Student: The target is a capsid decoration protein from Getseptimavirus.

Target sequence: MAIATTVYEDAHLIDLADYLASKGNRIALFYGDTRVGTVYADTTWGTSAAVTEGGVRLGRKPGSTVTINVGASVVPNGTVIDRYGVYNGTTLLRKVGLNIAAVVNDGSIAFSVDVTPVIKVGPKA

Starting minibinder sequence: DKKFFFDFRKGTLIEEYELKGRTYYLTARYDSKSDRYLLTIYNENGKIVLQLTSKDEKLASRALRKLIRYIEENNGLRLVINID

In silico complex, binder last:
Amino acid sequence: MAIATTVYEDAHLIDLADYLASKGNRIALFYGDTRVGTVYADTTWGTSAAVTEGGVRLGRKPGSTVTINVGASVVPNGTVIDRYGVYNGTTLLRKVGLNIAAVVNDGSIAFSVDVTPVIKVGPKA
Amino acid sequence: DKKFFFDFRKGTLIEEYELKGRTYYLTARYDSKSDRYLLTIYNENGKIVLQLTSKDEKLASRALRKLIRYIEENNGLRLVINID
């Protein structure tokens, strides 16, 4: 007996992406499970759509690119910033892997970071 | 003003820029040992300050072009680390 898989219709995937976006738009940086200081920037969520990625139908909602300023000495030397986090105020909702990681070998140098956050929701392939 | 073309396989100094009176160098290369594309900022003493790393050549190339553009337009440093 074959068990059929769950199929989310496009409209449902879009509704899920919209729901996640409605819960918060504050973007912060992380190295592992540690937040980078208290810096953040608030994205504006754009248009949601159902898309195919890696053979899987997902709800996708991109946010506007935000710039986060990381001051001098905010992170220790050797820090690998590899995630961004999405907040509702002070409540962390999720951490998302970056597709480019930043290694901070000399944390005494301030820098800014552009992040384009994206909501992706649906079954995994 | 000038178009910039880069081949990660050759690896080279991309930009020399000044920030708060100190000189920095932006380089880019593919590292075969780690199978990663590296965008590296060096200080004037040849020490690594910051590095962007990705396994995806297209993402690394886009990040490099945006970083160069920002340095040229603002004489400053802005890292692009999540490209859609």
């Amino acid at each position: 007996m074959a068990i059929a898989t769950t199929v989310y219709e496009d409209a449902h995937l879009i509704d899920l992406a919209d729901y996640l976006a409605s819960k918060g738009n504050r973007i912060a940086l992380f190295y592992g499970d540690t937040r980078v200081g208290t810096v953040y920037a608030d994205t504006t969520w754009g248009t949601s759509a159902a898309v195919t990625e890696g053979g899987v139908r997902l709800g996708r909602k991109p946010g506007s690119t935000v710039t986060i300023n990381v001051g001098a000495s905010v992170v220790p030397n050797g820090t690998v910033i590899d995630r961004y986090g999405v907040y509702n105020g002070t409540t962390l909702l999720r951490k998302v892997g970056l597709n480019i990681a930043a290694v901070v070998n000399d944390g005494s140098i301030a820098f800014s970071v552009d992040v384009t956050p994206v909501i992706k929701v649906g079954p995994k392939a | 003003d000038k178009k910039f073309f880069f081949d990660f396989r050759k690896g080279t100094l991309i930009e020399e820029y000044e920030l708060k009176g100190r000189t920095y160098y932006l380089t880019a290369r593919y590292d075969s040992k780690s199978d990663r594309y590296l965008l590296t900022i060096y200080n004037e003493n040849g020490k690594i300050v910051l590095q962007l790393t990705s396994k995806d050549e297209k993402l690394a190339s886009r990040a490099l072009r945006k970083l160069i553009r920002y340095i040229e337009e603002n004489n400053g440093l802005r890292l692009v680390i999540n490209i859609d």

Tutor: Every structure here, and every gain, loss or lack of change, is a computational estimate rather than a measurement.

Student: What happens when the binder's Val80 goes to Leu?

Tutor: Predicted binding is reduced. Position 80, on the binder's fifth strand, only grazes the target's Ile100 and Asp114 with either side chain. The binder's Tyr24 even gains packing against the target's Ile109, so the contacts don't explain the loss. The starting design remains the current lead.

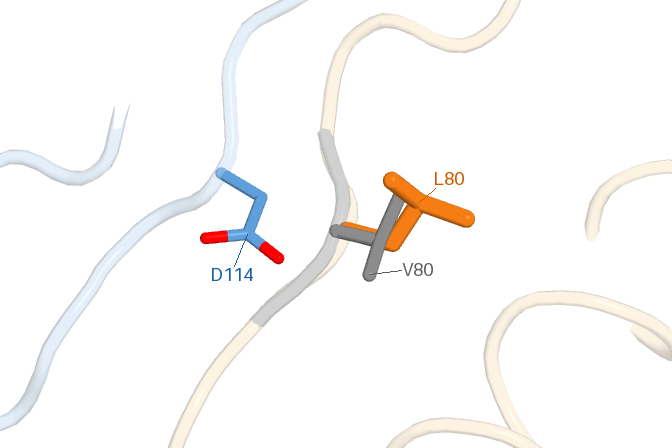
Val80 to Leu beside the target's Asp114, with the old side chain in gray, the new one in orange and target residues in blue. Here and below, any dashes link polar atoms that lie close in one sampled model; the text counts only contacts that most of the models share.

Student: What about Tyr24 to Asn together with Asp84 to Asn?

Tutor: Predicted binding is sharply reduced, and the pair is dropped. In the current lead, Tyr24 on the second strand brushes the target's Ile109, while Asp84, at the binder's C-terminus, forms a salt bridge with the target's Arg60 and rests against Val118. The variant cannot be placed on the target with confidence, so its contacts are unknown. It gives up both an aromatic ring and a charge, and this result alone cannot divide the blame.

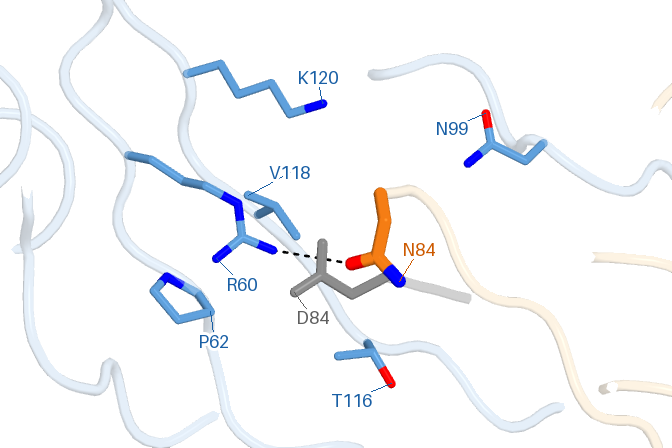
The Asp84 to Asn swap of this pair, with the target's Arg60, Pro62, Asn99, Thr116, Val118 and Lys120.

Student: And Asp84 to Asn alone?

Tutor: Predicted binding is reduced, though less severely. Asparagine has a similar shape but no charge. It loses the bridge to the target's Arg60 and the contact with Val118, and lies against Thr116 instead. In this setting, the new contact apparently fails to replace the old ones. The milder drop suggests that the Tyr24 swap added to the previous loss. Asp84 stays.

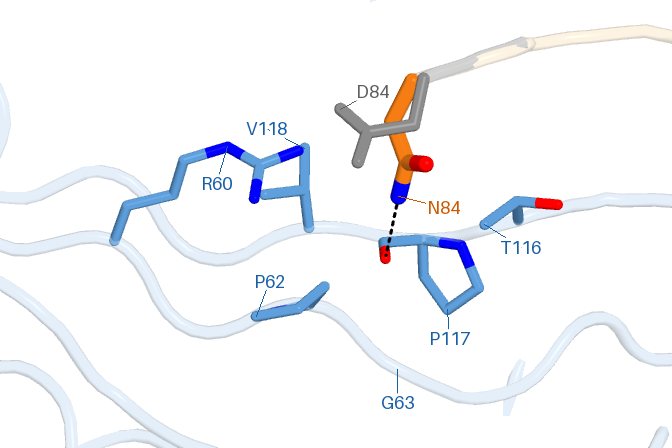
Asp84 to Asn, with target residues including Arg60, Thr116 and Val118.

Student: How does Thr53 to Ile fare?

Tutor: It improves predicted binding. Position 53 is on the binder's fourth strand and keeps its backbone hydrogen bonding with the target's Ala101. Threonine packs against that alanine, whereas isoleucine reaches the target's Val103. Both are branched near the backbone, which suits a strand, but isoleucine offers a larger, wholly nonpolar surface, a plausible advantage beside valine. Elsewhere, the binder's Arg78 gains a hydrogen bond to the target's Ser112, and Asp84 touches Thr116. This variant becomes the current lead.

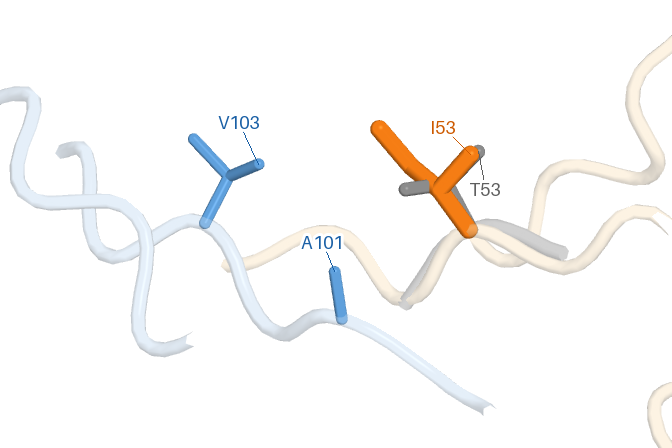
Thr53 to Ile, with the target's Ala101 and Val103.

Student: What does Arg78 to Lys do?

Tutor: It reduces predicted binding. On the fifth strand, arginine forms a salt bridge with the target's Asp114, hydrogen bonds to Ser112 and leans on Thr67. Lysine holds on to Asp114 but loses the other partners, and the binder's neighbouring Leu77 loses its hydrogen bonds to Ser112 too. Since the charge pair survives, the loosening around Ser112 is the likelier cause. We keep Arg78.

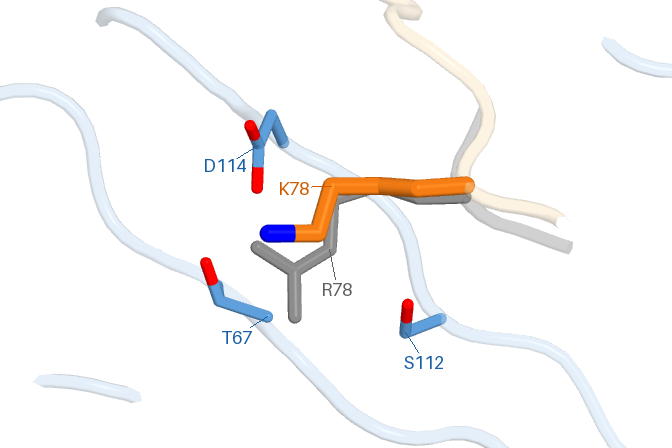
Arg78 to Lys, with the target's Thr67, Ser112 and Asp114.

Student: What if the binder's Ile81 becomes Leu?

Tutor: Predicted binding is improved. This residue sits in the loop after the fifth strand, against the target's hydrophobic Leu98, Val113 and Val115. Leucine gives up Val115 but adds Ile100 and Ala102. Its backbone still bonds with the target's Ile100 and Asp114, and now with Asn99 as well.

Leucine branches farther from the backbone, which may fit this patch better. The gain comes although the binder's Leu50, Leu52 and Ile53 lose packing with the target's Val104, Ile100 and Val103, respectively, so that Val103 contact seems dispensable. Leu81 joins Ile53 in the current lead.

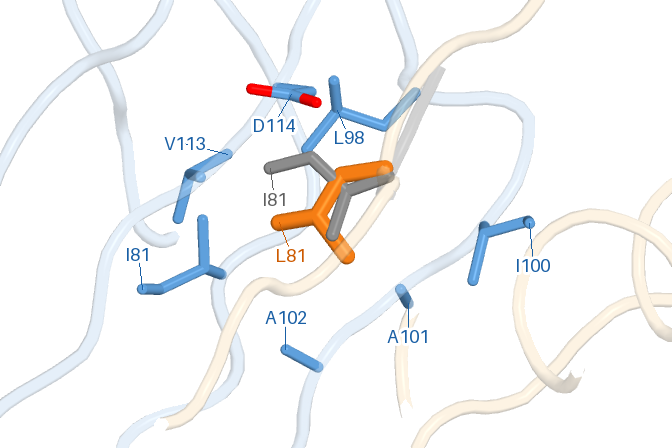
The binder's Ile81 to Leu, with target residues including Leu98, Ile100, Ala102 and Val113.

Student: What comes of Gln51 to Val?

Tutor: Predicted binding is essentially unchanged. Either residue on the fourth strand bonds through its backbone to the target's Val103, and valine adds side-chain packing there. The binder's Leu50, Arg78 and Ile83 also pick up packing, to no net benefit. The backbone pairing, which both residues supply, may be what counts here. Gln51 stays.

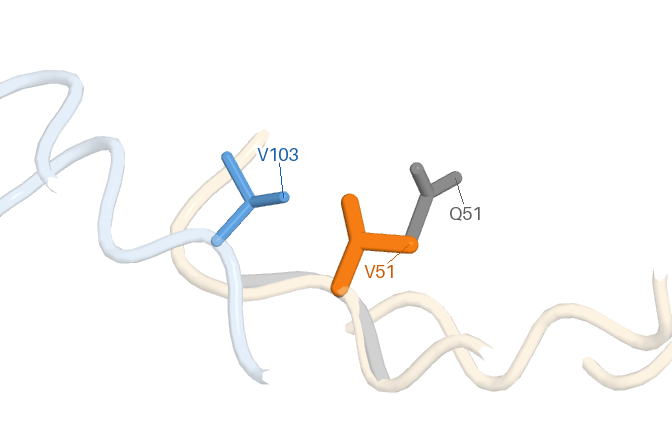
Gln51 to Val, with the target's Val103.

Student: And Ser54 to Asn?

Tutor: Predicted binding is greatly reduced. In the current lead, this fourth-strand serine makes only glancing contact with the target's Asn99 and Ile100. Asparagine presses against Ile100, while Leu59, on the binder's helix, loses its contact with that residue. A larger polar group may crowd this hydrophobic spot, though so small a rearrangement hardly accounts for the size of the drop. We keep serine.

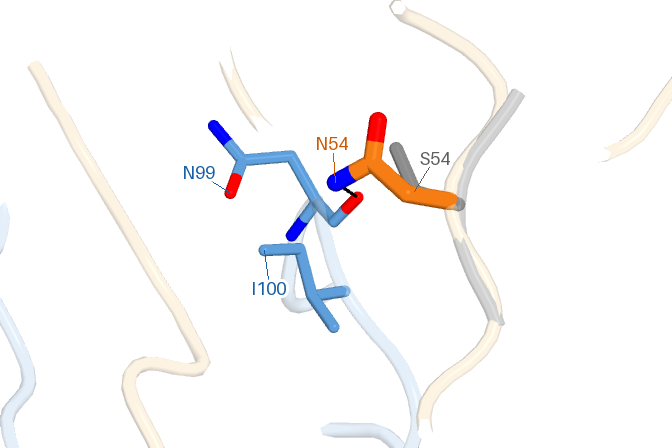
Ser54 to Asn, with the target's Asn99 and Ile100.

Student: What about Val49 to Ala along with Leu50 to Ile?

Tutor: Together they improve predicted binding. Both are on the fourth strand. Alanine sheds valine's packing against the target's Asp106 and Ile109 but keeps the backbone bonds with Asn105 and Asp106. Leu50 only skims the target's Val103 and Phe111, whereas Ile50 settles against Ile109.

The backbone of the binder's Ile48 also gains a hydrogen bond to the target's Asn105, and the binder's Leu81 now touches the target's Ile81. Perhaps a smaller residue at 49 lets its neighbour take over the hydrophobic contact, but neither swap can be credited separately. Both enter the current lead.

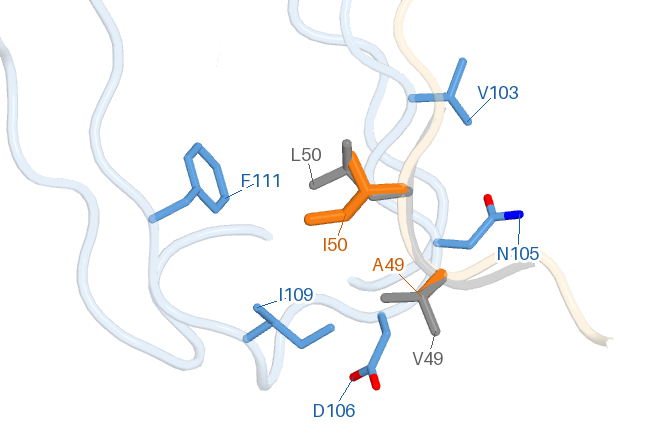
Val49 to Ala and Leu50 to Ile, with the target's Val103, Asn105, Asp106, Ile109 and Phe111.

Student: How does Asn82 to His turn out?

Tutor: It leaves predicted binding about level. In the binder's terminal loop, both residues pack against the target's Tyr84, Leu98 and Val115, hydrogen bond to the backbone of Asn99, and pair backbone to backbone with Thr116. Histidine adds packing on Asn99 but lacks asparagine's side-chain bond to Thr116, and the binder's Leu81 slips away from the target's Ile81. It looks like an even trade, so Asn82 remains.

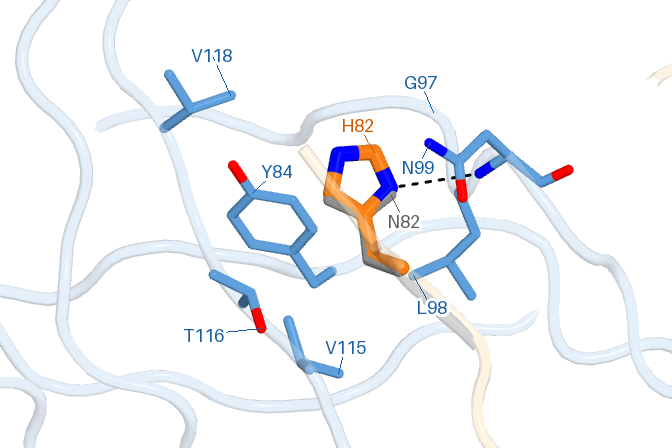
Asn82 to His, with target residues including Tyr84, Leu98, Asn99, Val115 and Thr116.

Student: What does Arg78 to Lys do in the current lead?

Tutor: This time predicted binding is about unchanged. Lysine keeps both the salt bridge with the target's Asp114 and the hydrogen bond to Ser112. The binder's Leu77 loses its bond to that serine's side chain but stays paired with its backbone. Further along the binder, Ile83 gains contact with the target's Ile100 and Asn82 loses Tyr84. Set beside the earlier loss, this suggests lysine can serve when the pairing at Ser112 holds. With nothing gained, Arg78 stays.

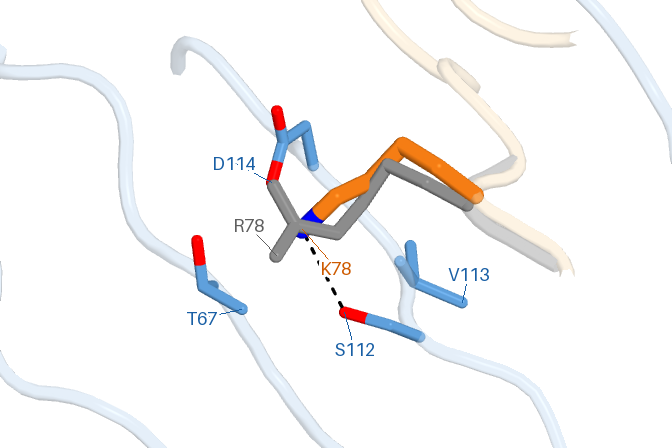
Arg78 to Lys, with the target's Thr67, Ser112, Val113 and Asp114.

Student: And Asp84 to Asn in this background?

Tutor: There is no clear change in predicted binding. The bridge to the target's Arg60 disappears again, and the binder's Leu81 loses touch with the target's Ile81. Here, however, asparagine keeps Thr116, adds Val118 and hydrogen bonds to the backbone of Pro117. Those additions, absent when this swap stood alone before, may offset the missing charge. The current lead keeps Asp84.

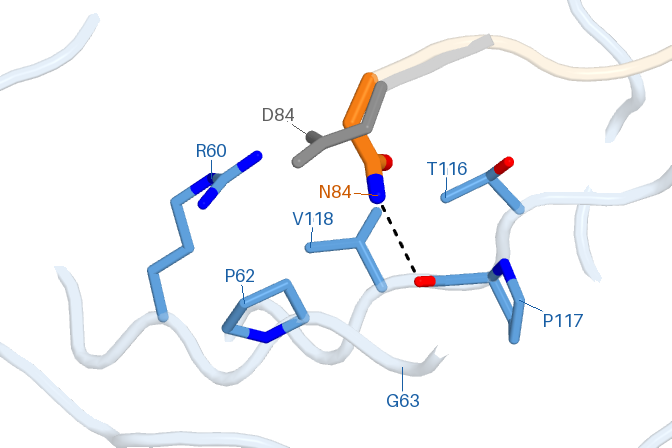
Asp84 to Asn, with target residues including Arg60, Thr116, Pro117 and Val118.

Student: What happens with Leu77 to Ala?

Tutor: Predicted binding is heavily reduced. Leucine, on the fifth strand, packs against the target's Phe111 while its backbone bonds to Ser112. Alanine makes no lasting contact with the target, even through its backbone. Other binder residues let go too: Ile48 of the target's Asn105, Ile50 of Ile109, and Lys66 of Asp114, though Ile83 gains Ile100. I infer that leucine's bulk against the aromatic ring helps seat the strand and its surroundings. Leu77 is kept.

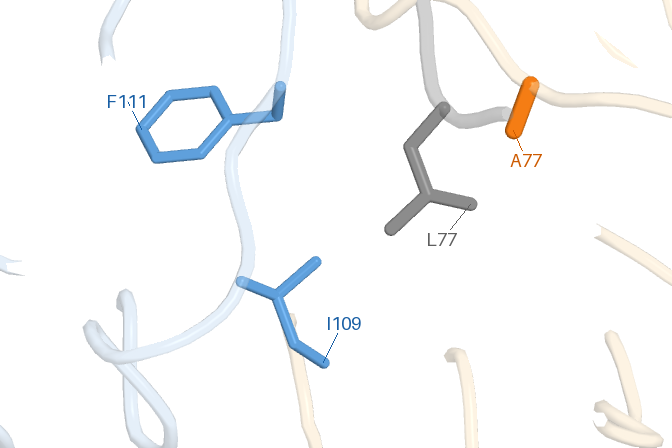
Leu77 to Ala, with the target's Ile109 and Phe111.

Student: What about Lys66 to Ile combined with Leu81 to Ile?

Tutor: Predicted binding is reduced by a wide margin. Lys66 reaches from the helix to form a salt bridge with the target's Asp114, while uncharged isoleucine there finds no stable partner. At binder position 81, isoleucine regains the target's Val115 but loses packing on its Ile81, Ile100 and Ala102, along with the backbone bond to Asn99. The binder's Leu52 recovers contact with Ile100.

The earlier comparison at 81 favored leucine, so that reversal probably contributes. The lost salt bridge may too, but no variant isolates it. Neither swap is adopted.

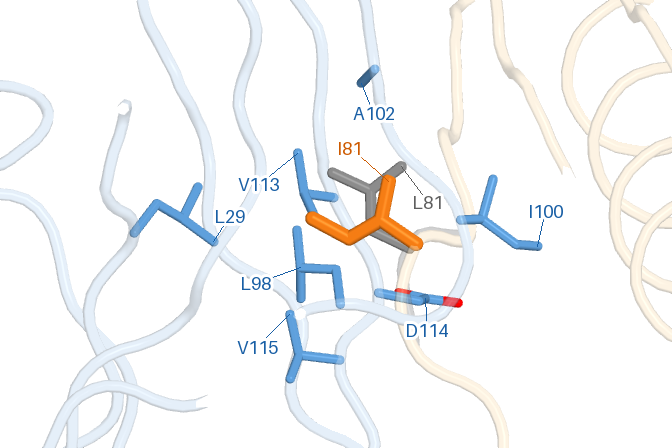
The Leu81 to Ile swap of this pair, with target residues including Leu98, Ile100, Ala102, Val113 and Val115.

Student: How does Leu59 to Asp fare?

Tutor: Predicted binding holds roughly steady. Leucine on the helix touches the target's Asn99 and Ile100, and aspartate retains only Ile100. The binder's Ser54 gains packing on Ile100, while Leu81 loses the target's Ile81. A charge beside a hydrophobic residue is often costly, so this position may be exposed enough for water to reach it. Leu59 stays.

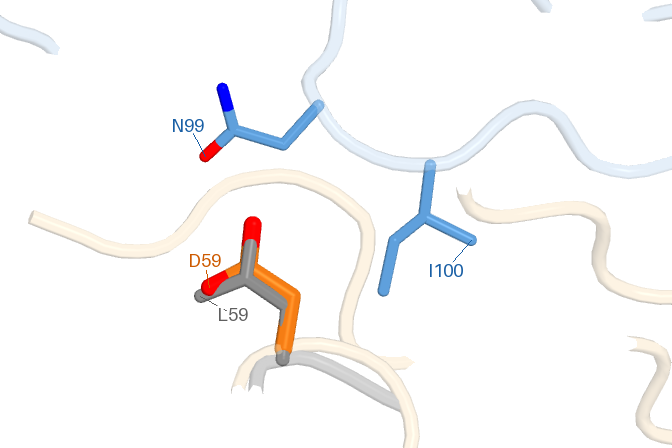
Leu59 to Asp, with the target's Asn99 and Ile100.

Student: And Arg78 to Lys with Asn82 to His?

Tutor: Predicted binding is much the same, as with each swap separately in this lead. Lysine preserves the contacts with the target's Ser112 and Asp114, and histidine again trades a side-chain bond to Thr116 for packing on Asn99. The binder's Leu77 loses its bond to the Ser112 side chain, and Leu81 its contact with the target's Ile81, at no evident cost. The current lead stands.

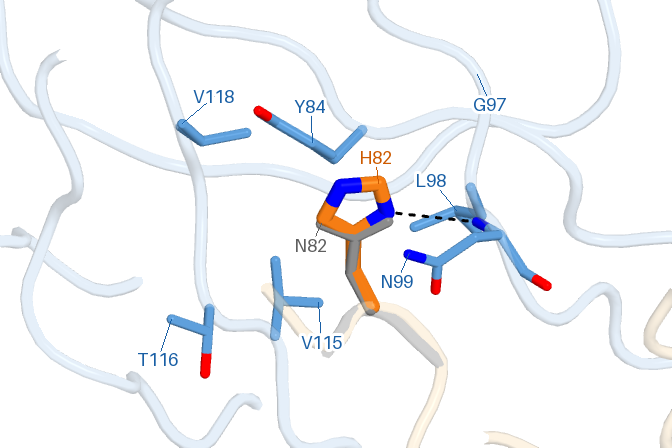
The Asn82 to His swap of this pair, with target residues including Tyr84, Leu98, Asn99, Val115 and Thr116.

Student: Which design is best overall?

Tutor: The one carrying Val49 to Ala, Leu50 to Ile, Thr53 to Ile and Ile81 to Leu. Its predicted binding is greatly improved over the start, and its interface is modelled with confidence.

Final sequence: DKKFFFDFRKGTLIEEYELKGRTYYLTARYDSKSDRYLLTIYNENGKIAIQLISKDEKLASRALRKLIRYIEENNGLRLVLNID

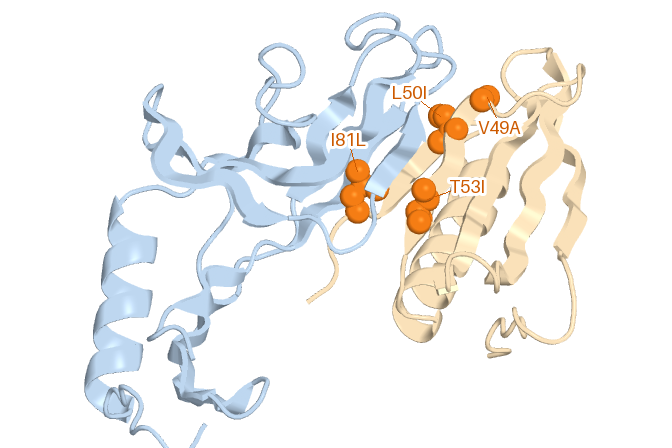
The whole final complex, with the target in pale blue, the binder in pale orange and side chains that differ from the start as orange spheres.

Student: So what does this target want from a binder?

Tutor: The predictions favor backbone pairing along two stretches. Binder positions 49, 51 and 53 follow the target from Asp106 back to Ala101, while 77, 79, 81 and 82 follow it from Ser112 to Thr116.

Around that pairing, they favor well-fitted hydrophobic side chains: leucine at 77 against the target's Phe111, which Leu79 also touches, and leucine at 81 among Leu98, Ile100, Ala102 and Val113. Isoleucine is preferred to threonine at 53, and Ala49 with Ile50 is favored as a pair near the target's Ile109.

The best design also sets Arg78 and Lys66 against the target's Asp114, and Asp84 against Arg60. Lysine at 78 and asparagine at 84 are tolerated only in some backgrounds, apparently where nearby hydrogen bonds hold or compensate. Valine at 51, aspartate at 59 and histidine at 82 make little predicted difference.

The predictions argue against shrinking Leu77 to alanine, enlarging Ser54 to asparagine or Val80 to leucine, and returning to isoleucine at 81. Replacing Tyr24 or Lys66 also looks risky, though each is changed only alongside another swap.